The starting design is a nanobody that sits against loops and short helices of a MipA/OmpV family protein from Rhabdonatronobacter sediminivivens, using its three CDR loops and part of its framework.

Target sequence: MALAESPRLAFGLGPQAVIAPSYPGADSYTARPGAIFQLQNLRLGGVTLSESDGWFDRDGTGFRGSLRVLSARKASDNPELQGLEDLSTALELGGGIYHKTREFQIYLDLRHGVTGHRGWVGEAGIDMFLRPVDGLTLAAGPRVGFADGGYMRQYFGVTGAESADSGLAAFTPGSGFHSAGVGLRAVYELNQDWAILGSVGYDRLIGDAGRSPIARQGSRDQFSVTLGVARVLRLH

Starting nanobody: QVQLQESGGGLVQAGGSLRLSCAASGSTISNRRMTWYRQAPGKQREWVATMYKKDETDYASSVEGRFTLSRDNAKNTVYLQMNSLKPEDTAVYYCNLLVGRTLYWGQGTQVTVSS

In silico complex, binder last:
């Protein structure tokens, strides 16, 4: 009996559309292109370094990668923020730990802004899984976001100089929890190679993020929608 | 089409009071951000006070306790009550209004505080 050999590298890749607040705390929304990337398998020298259950983490306790891109915030694009310093696009890289069953998952992710804000951010939450029809998996549940002082000061702080130029009160946020919310992720596997992926999220800015003049002039309620299609690419 | 008109400026002796008005046309002011700035000759514009949504207010440290913002939605006007005026409060005072993502500015009103 011969067993099929798993690929050395497998990952999902494809485009998505993103609708989200123009910046953390905005009451305006921006539609923009994005990308789907998800590592599914990696072996080097016969050693498996990462392996998923398709588009989801494997059952049991494990580790995963964590990545997020946070869009730039520029005063030229956001006149209500005139006088605030521009923030560049941030690439956040990190990892997470999880415990997963078929019915639920708990997780904790930590990421570092390797470009942009250069701070530490995290998310913890619970997902519950439903499989209403063959090929469709829904994951939904509550989550909290947290960050260090560097991230908080950049996205939710207003310096004295910025206050003078912007008309927003000076504000120095501390590290801590900045949001609480719920998310829904849907993956519809069309076949072994292609999937449609979507998400809807709601987060309420809390703590110092909710007290920030940036959120007070905008909104504490933050909604997001993504929809995309991706292909699994395999190298044996 | 949104226009702001400041009024209520003038000459006053130190220790006196003035009430500035910023009347809006072309948009309502209810639940909108409105900000007062001032600029003295030869100086950079200085933030004075801001009224946010739900009538939350913040003041620059130089005026806190002496200046008070209020809003009259029926008259579509924001007021800046300035008490205990000092010669250093002498400036042209400007208001602005945030409508959506656009800031609208008034022409300004002169406040002069004599010794």
């Amino acid at each position: 009996m011969a067993l099929a050999e798993s690929p050395r590298l497998a990952f999902g890749l494809g485009p998505q559309a993103v609708i989200a607040p123009s910046y953390p705390g905005a009451d305006s929304y921006t539609a923009r292109p994005g990308a789907i990337f998800q590592l599914q398998n990696l072996r080097l020298g016969g050693v498996t370094l990462s392996e998923s259950d398709g588009w989801f983490d494997r059952d049991g306790t494990g580790f995963r990668g964590s990545l997020r891109v946070l869009s730039a915030r520029k005063a030229s694009d956001n006149p209500e923020l005139q006088g605030l310093e521009d923030l560049s696009t941030a690439l956040e890289l990190g990892g997470g730990i999880y415990h997963k069953t078929r019915e639920f998952q708990i997780y904790l992710d930590l990421r570092h802004g390797v470009t942009g804000h250069r701070g530490w951010v995290g998310e913890a939450g619970i997902d519950m899984f439903l499989r209403p029809v063959d090929g469709l998996t829904l994951a939904a549940g509550p989550r909290v976001g947290f960050a260090d002082g560097g991230y908080m000061r950049q996205y939710f702080g207003v310096t004295g100089a910025e206050s003078a130029d912007s008309g927003l009160a000076a504000f120095t946020p501390g590290s801590g929890f900045h949001s609480a919310g719920v998310g829904l992720r849907a993956v519809y596997e069309l076949n072994q190679d292609w999937a449609i992926l979507g998400s809807v999220g709601y987060d309420r800015l809390i703590g110092d993020a909710g007290r920030s003049p940036i959120a007070r002039q905008g909104s504490r309620d933050q909604f997001s929608v993504t929809l995309g299609v991706a292909r699994v690419l395999r190298l044996h | 089409q949104v226009q702001l008109q400041e009024s209520g400026g003038g000459l006053v002796q130190a220790g006196g009071s003035l009430r500035l008005s910023c009347a809006a046309s072309g948009s309502t002011i209810s639940n909108r951000r409105m900000t007062w700035y001032r600029q003295a000759p030869g100086k950079q514009r200085e933030w004075v006070a801001t009224m946010y949504k739900k009538d939350e207010t913040d003041y620059a440290s130089s005026v806190e306790g002496r200046f008070t913002l209020s809003r009259d939605n029926a008259k579509n006007t924001v007021y800046l009550q300035m008490n205990s005026l000092k010669p250093e409060d002498t400036a042209v005072y400007y208001c602005n209004l945030l409508v959506g993502r656009t800031l609208y500015w008034g022409q300004g009103t002169q406040v002069t505080v004599s010794s």

All structures and outcomes here are computed predictions, plausible but untested by experiment. Residues are numbered sequentially along each chain, not by an antibody scheme.

The binder's Y37, W47 and T50 hydrogen-bond to the target backbone around G167. In CDR2, K53 forms a salt bridge with target D27, while E56 and D58 pair with target R216 and Y52 rests against it. CDR1's R33 reaches target E80 and L168, and CDR3's L98 and R101 also meet E80. Each candidate below is made from the parent, meaning the best design so far.

## Candidate 1: K53L and D58E

What happens when CDR2 trades a lysine for leucine and lengthens an aspartate to glutamate?

Result: The candidate comes out far behind in the prediction, with no reliable placement on the target. In the parent, K53 pairs with target D27 and D58 with target R216. Leucine lacks the charge and glutamate changes the reach, but their effects cannot be separated.

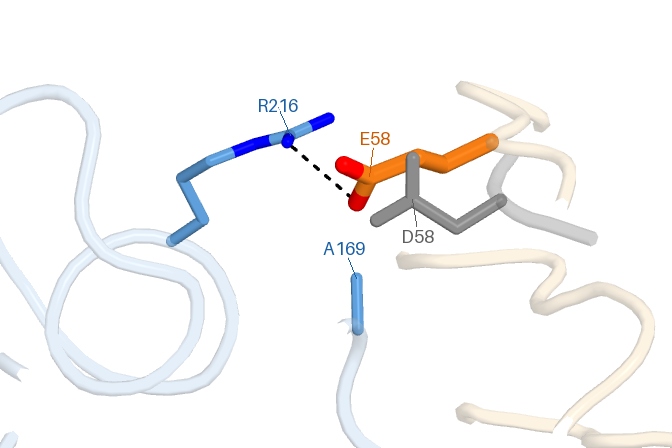
D58E is shown with the old side chain in gray, the new one in orange, and target A169 and R216 in blue. These views use one predicted model apiece and draw its polar contacts as dashes; some don't hold up in repeat predictions, and the text doesn't count them.

## Candidate 2: R33I

Can isoleucine stand in for the arginine in CDR1?

Result: R33I falls behind in the prediction. Arginine hydrogen-bonds to the backbone of target E80 and lies against L168, whereas isoleucine rests on target Q217. Binder W47 and T50 also lose their hydrogen bonds to target G167, and new backbone bonds from binder T35 and Y37 apparently do not compensate.

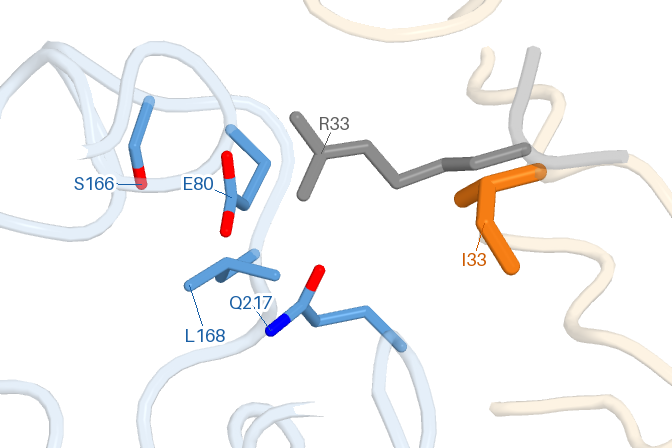
R33I is shown with target E80, S166, L168 and Q217.

## Candidate 3: K53Y

How does a tyrosine fare at binder position 53?

Result: The prediction puts K53Y far behind and finds no dependable pose. Tyrosine can donate a hydrogen bond, as lysine does to the backbone of target G218, but it has no positive charge for target D27. Its ring may also be hard to accommodate.

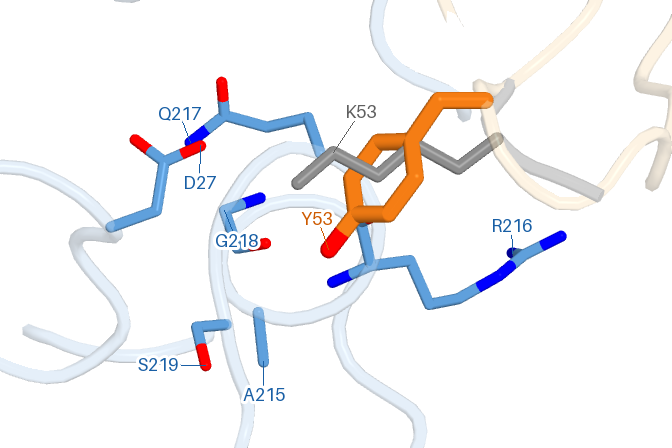
K53Y is overlaid on the parent's pose, near target D27, R216, Q217 and G218.

## Candidate 4: D58I and R101V

What if charged residues in CDR2 and CDR3 both become branched and hydrophobic?

Result: This pair comes out far behind, and its predicted position on the target is uncertain. The replacements remove the groups that form salt bridges with target R216 and E80, along with the arginine that reaches target S28, D77 and N78. Either change could be responsible.

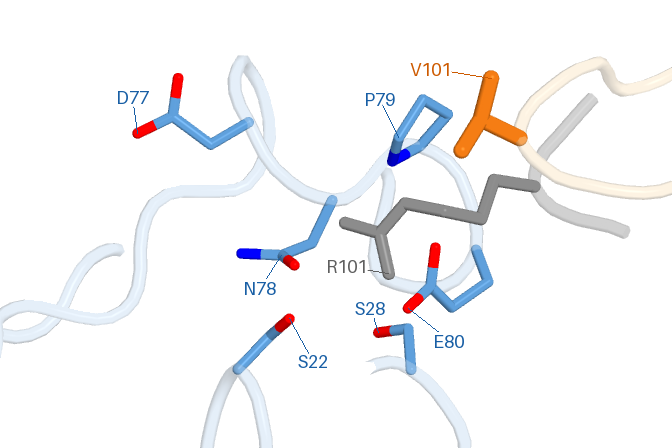
R101V is overlaid on the parent's pose, beside target S28, D77, N78 and E80.

## Candidate 5: K53S

Does a small polar side chain suit binder position 53?

Result: K53S comes out behind in the prediction. Serine only grazes target Q217, giving up lysine's links to D27 and G218, and binder Y52 loses its hydrogen bond to target A169. Since both serine and tyrosine trail lysine, its charge and reach probably matter.

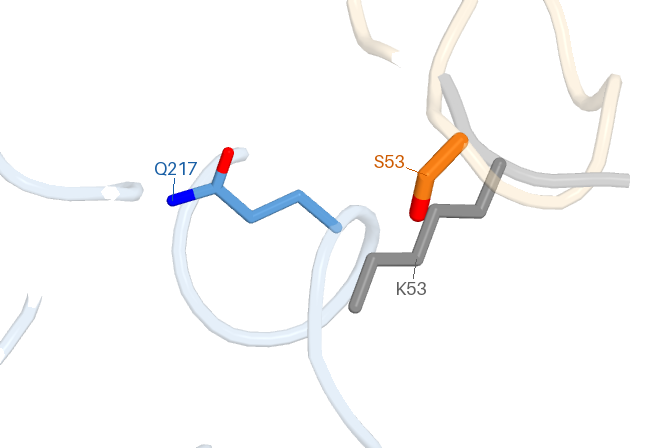
K53S appears beside target Q217, with the parent overlaid on the new pose.

## Candidate 6: K53V and D58P

What follows from putting valine and proline into CDR2?

Result: The candidate lands far behind in the prediction, without a convincing docked arrangement. Neither side chain can keep the salt bridges to target D27 and R216. Proline also restricts the backbone, though its separate effect is unknown.

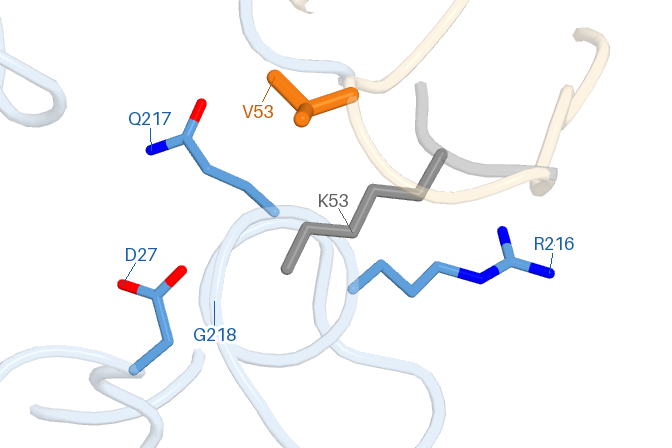
K53V is shown with target D27, R216, Q217 and G218.

## Candidate 7: E56D and L103F

How does a shorter acid in CDR2 combine with an aromatic ring in CDR3?

Result: Together they come out ahead in the prediction, and both replacements pass into the new parent. D56 keeps the salt bridge with target R216. Where leucine only brushes target P79 and Q82, phenylalanine settles against Q82, plausibly because a flat ring offers more surface.

Elsewhere, binder R33 gains a hydrogen bond to the backbone of target S166 as Y37 loses its own. Binder Y52 gains contact with target L168, and R101 gives up hydrogen bonds to target S28 and N78. Neither replacement can be credited alone.

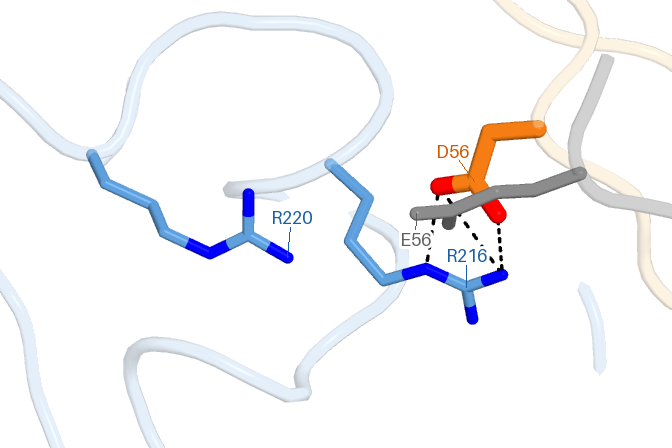
E56D is shown with target R216 and R220.

## Candidate 8: Y52P and K53G

What happens when neighbouring CDR2 residues become proline and glycine?

Result: The pair finishes behind the new parent in the prediction. Tyrosine lies against target L168, R216 and Q217, while proline hardly reaches Q217. Glycine makes no lasting contact in place of lysine's bonds to target D27 and G218. Both lost contacts and altered loop shape could contribute.

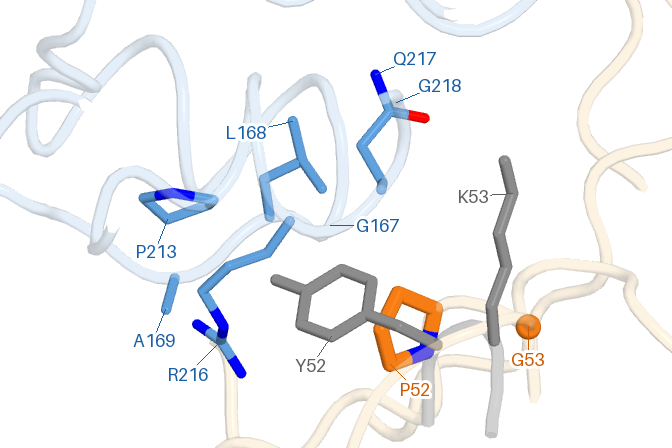
Y52P and K53G are shown with target L168, A169, R216, Q217 and G218.

## Candidate 9: D58T

Can neutral threonine do the work of this CDR2 aspartate?

Result: D58T comes out far behind in the prediction. Threonine still touches target A169, but the salt bridge with R216 disappears. That points to the negative charge as the useful feature, even with binder D56 also serving the same arginine.

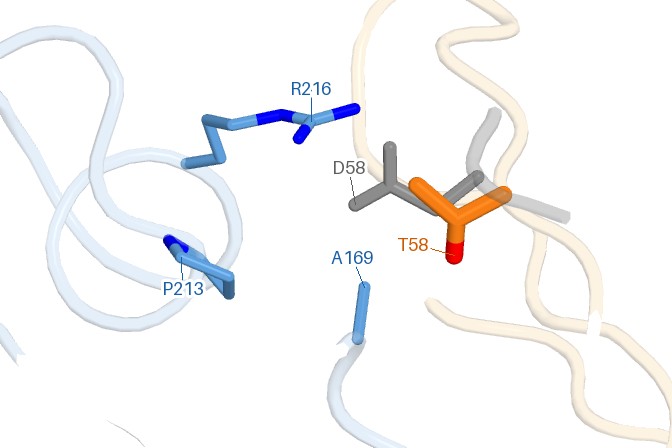
D58T is shown with target A169, P213 and R216.

## Candidate 10: T35F

What does a bulky ring do in place of this CDR1 threonine?

Result: The prediction places T35F behind. Phenylalanine presses on target G167, which threonine only skims, and binder Y37 and R45 gain contacts with target A164, with R45 also forming a salt bridge to D165. These added contacts do not explain the outcome.

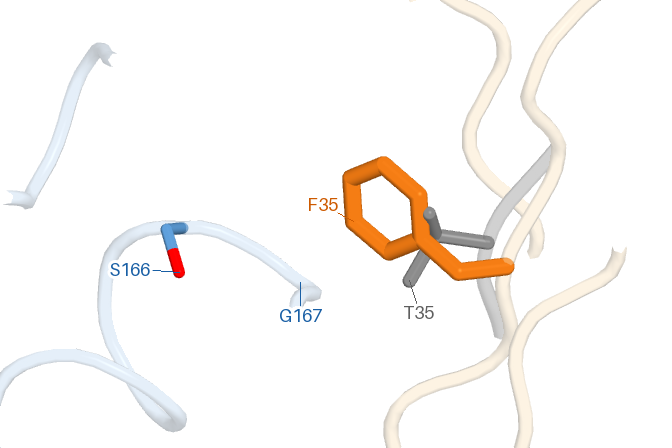
T35F is shown with target S166 and G167.

## Candidate 11: R101Y

How does tyrosine compare with arginine in CDR3?

Result: R101Y comes out ahead in the prediction and joins E56D and L103F in the parent. Arginine hydrogen-bonds to the backbone of target D77 and touches P79. Tyrosine instead bonds to the backbone of target S76 and lies against S76, P79 and Q82.

A ring with a polar tip seems well suited here, since it can cover a proline while reaching exposed backbone. Other contacts shift too: binder R33 gains a hydrogen bond to target Q217, while K53 loses its bond to target G218.

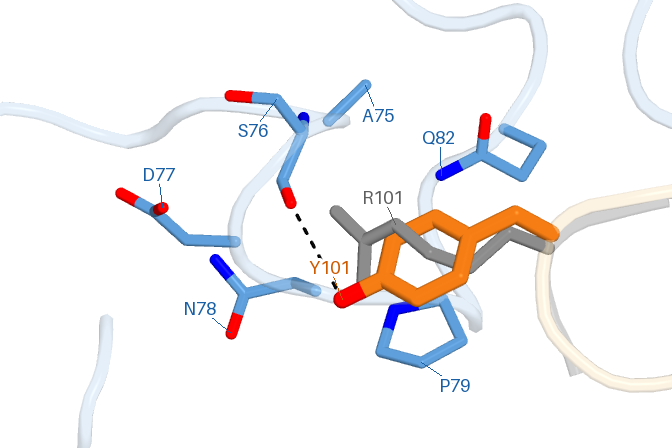
R101Y appears with target S76, D77, P79 and Q82, with the previous binder overlaid on the new pose.

## Candidate 12: Y101L

Would leucine serve at the same CDR3 position?

Result: Y101L slips behind in the prediction. Leucine keeps contact with target P79 and Q82 but loses both the packing and the hydrogen bond at S76. This suggests that reaching S76 is part of tyrosine's advantage.

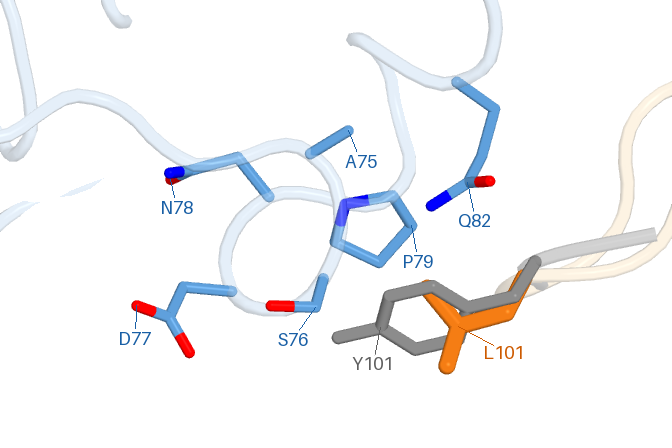
Y101L is shown with target S76, P79 and Q82.

## Candidate 13: Y52K

What if the CDR2 tyrosine becomes lysine?

Result: Y52K ends up far behind in the prediction. Tyrosine fits against target L168 and Q217 and hydrogen-bonds to the backbone of A169. Lysine gives these up and brings a positive charge near target R216, probably adding repulsion. Binder K54 also loses its salt bridge with target D27.

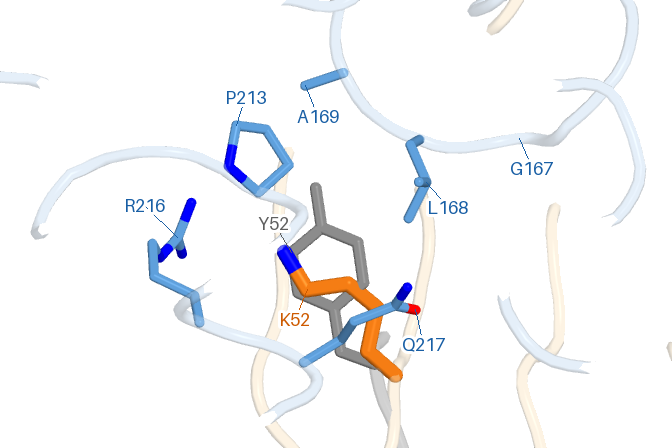
Y52K is shown with target L168, A169, R216 and Q217.

## Candidate 14: R33Y and Y101V

What comes of placing tyrosine in CDR1 and valine in CDR3?

Result: The candidate comes out far behind in the prediction, and the binder shifts on the target. Y33 touches target L168 and Q217 and bonds to the backbone of A169, but lacks arginine's hydrogen bonds to E80, S166 and Q217. V101 keeps target P79 and gains E80 while losing S76 and Q82. With the pose changed as well, the cause cannot be assigned to one replacement.

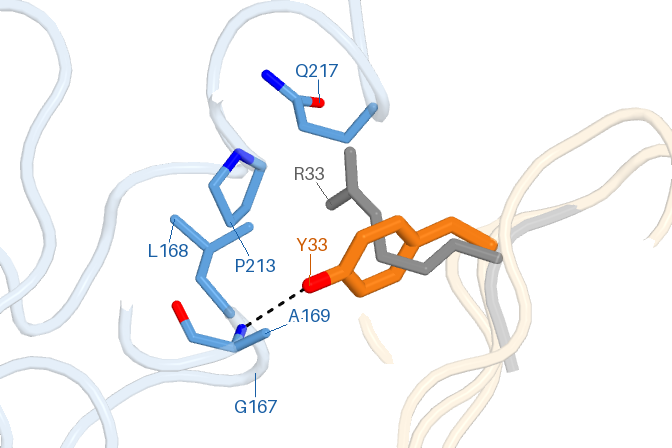
R33Y appears with target L168, A169 and Q217, with the parent overlaid on the new pose.

## Candidate 15: K54Y

How does the other CDR2 lysine respond to replacement by tyrosine?

Result: K54Y comes out about level in the prediction, so the parent keeps lysine. Lysine forms a salt bridge with target D27 and a hydrogen bond to the backbone of G218. Tyrosine hydrogen-bonds to D27 and lies along D27, Q217 and G218, apparently an even trade.

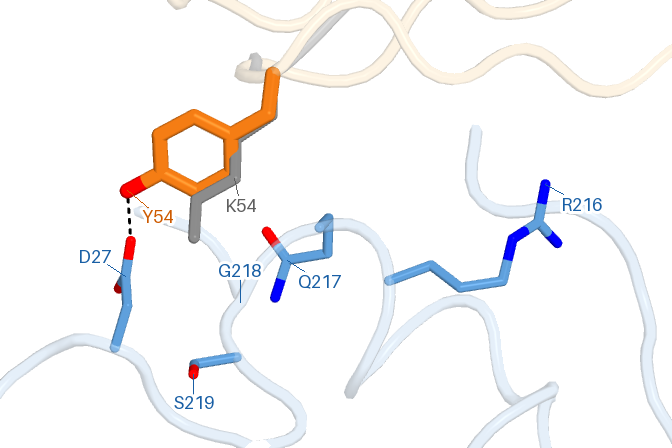
K54Y is shown with target D27, Q217 and G218.

## Candidate 16: D58T

How does threonine fare at binder position 58 now that the parent carries Y101?

Result: D58T comes out behind in this prediction too. Contact with target A169 survives, but the salt bridge to R216 goes, as does the one between binder K54 and target D27. A setback in both parents strengthens the case for aspartate here.

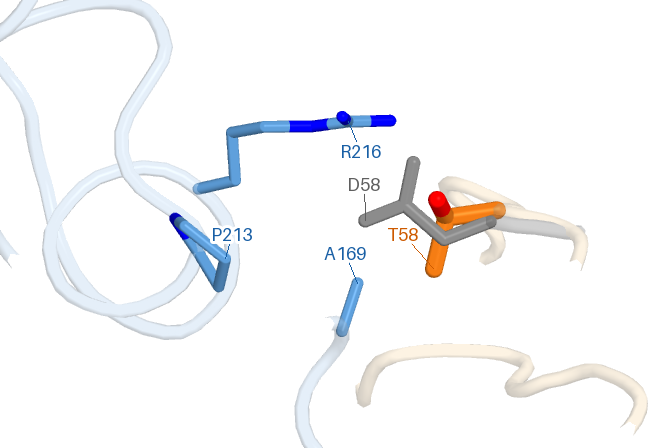
D58T is shown beside target A169, P213 and R216.

## Candidate 17: L98G

What happens when this CDR3 leucine loses its side chain?

Result: The prediction leaves L98G far behind. Leucine rests on target Q82, whereas glycine holds no consistent contact. Binder Y101 gains a backbone hydrogen bond to Q82, but T35 and K54 lose contacts with target G167 and D27, respectively. Leucine may support the shape of CDR3 as well as touching the target.

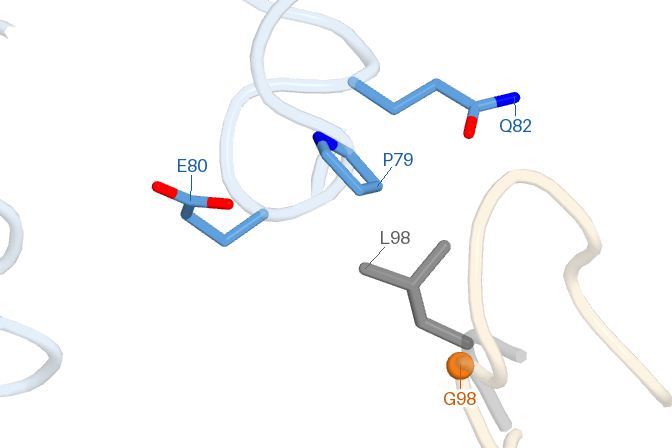
L98G is shown with target P79, E80 and Q82.

## The final design

The best design overall is candidate 11, carrying E56D, R101Y and L103F. It comes out far ahead of the starting nanobody in the prediction, with a confidently modelled interface.

Final sequence: QVQLQESGGGLVQAGGSLRLSCAASGSTISNRRMTWYRQAPGKQREWVATMYKKDDTDYASSVEGRFTLSRDNAKNTVYLQMNSLKPEDTAVYYCNLLVGYTFYWGQGTQVTVSS

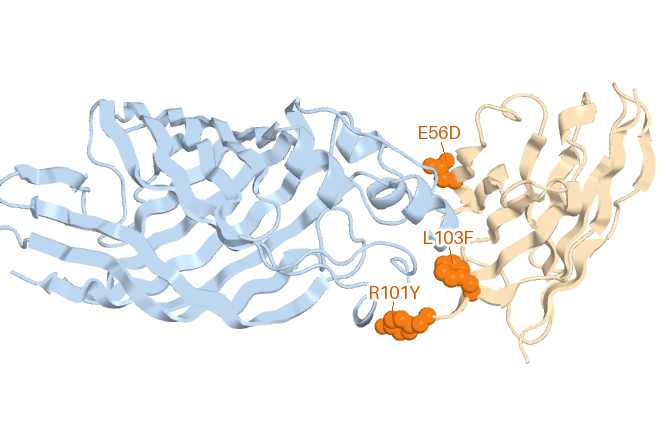
The whole final complex shows the target in pale blue and the binder in pale orange, with the side chains of E56D, R101Y and L103F as orange spheres.

## What this target wants from a binder

The predictions favor complementary charges in CDR2: aspartates at binder positions 56 and 58 facing target R216, and lysine at 53 facing target D27. Position 54 accepts lysine or tyrosine, while position 52 does best with its tyrosine against target L168 and Q217.

Along target A164 to A169, much of the recognition involves backbone. Binder R33, Y37, T50 and Y52 supply hydrogen bonds, and T35 and W47 add packing. Around target S76, P79 and Q82, the predictions favor hydrophobic and aromatic CDR3 residues: leucine at 98, tyrosine at 101 and phenylalanine at 103, the last tested only alongside E56D.

They argue against removing the charge at binder position 53 or 58, placing a positive charge at 52 near target R216, making 33 hydrophobic, putting a bulky ring at 35, or trimming the side chains of L98 and Y101.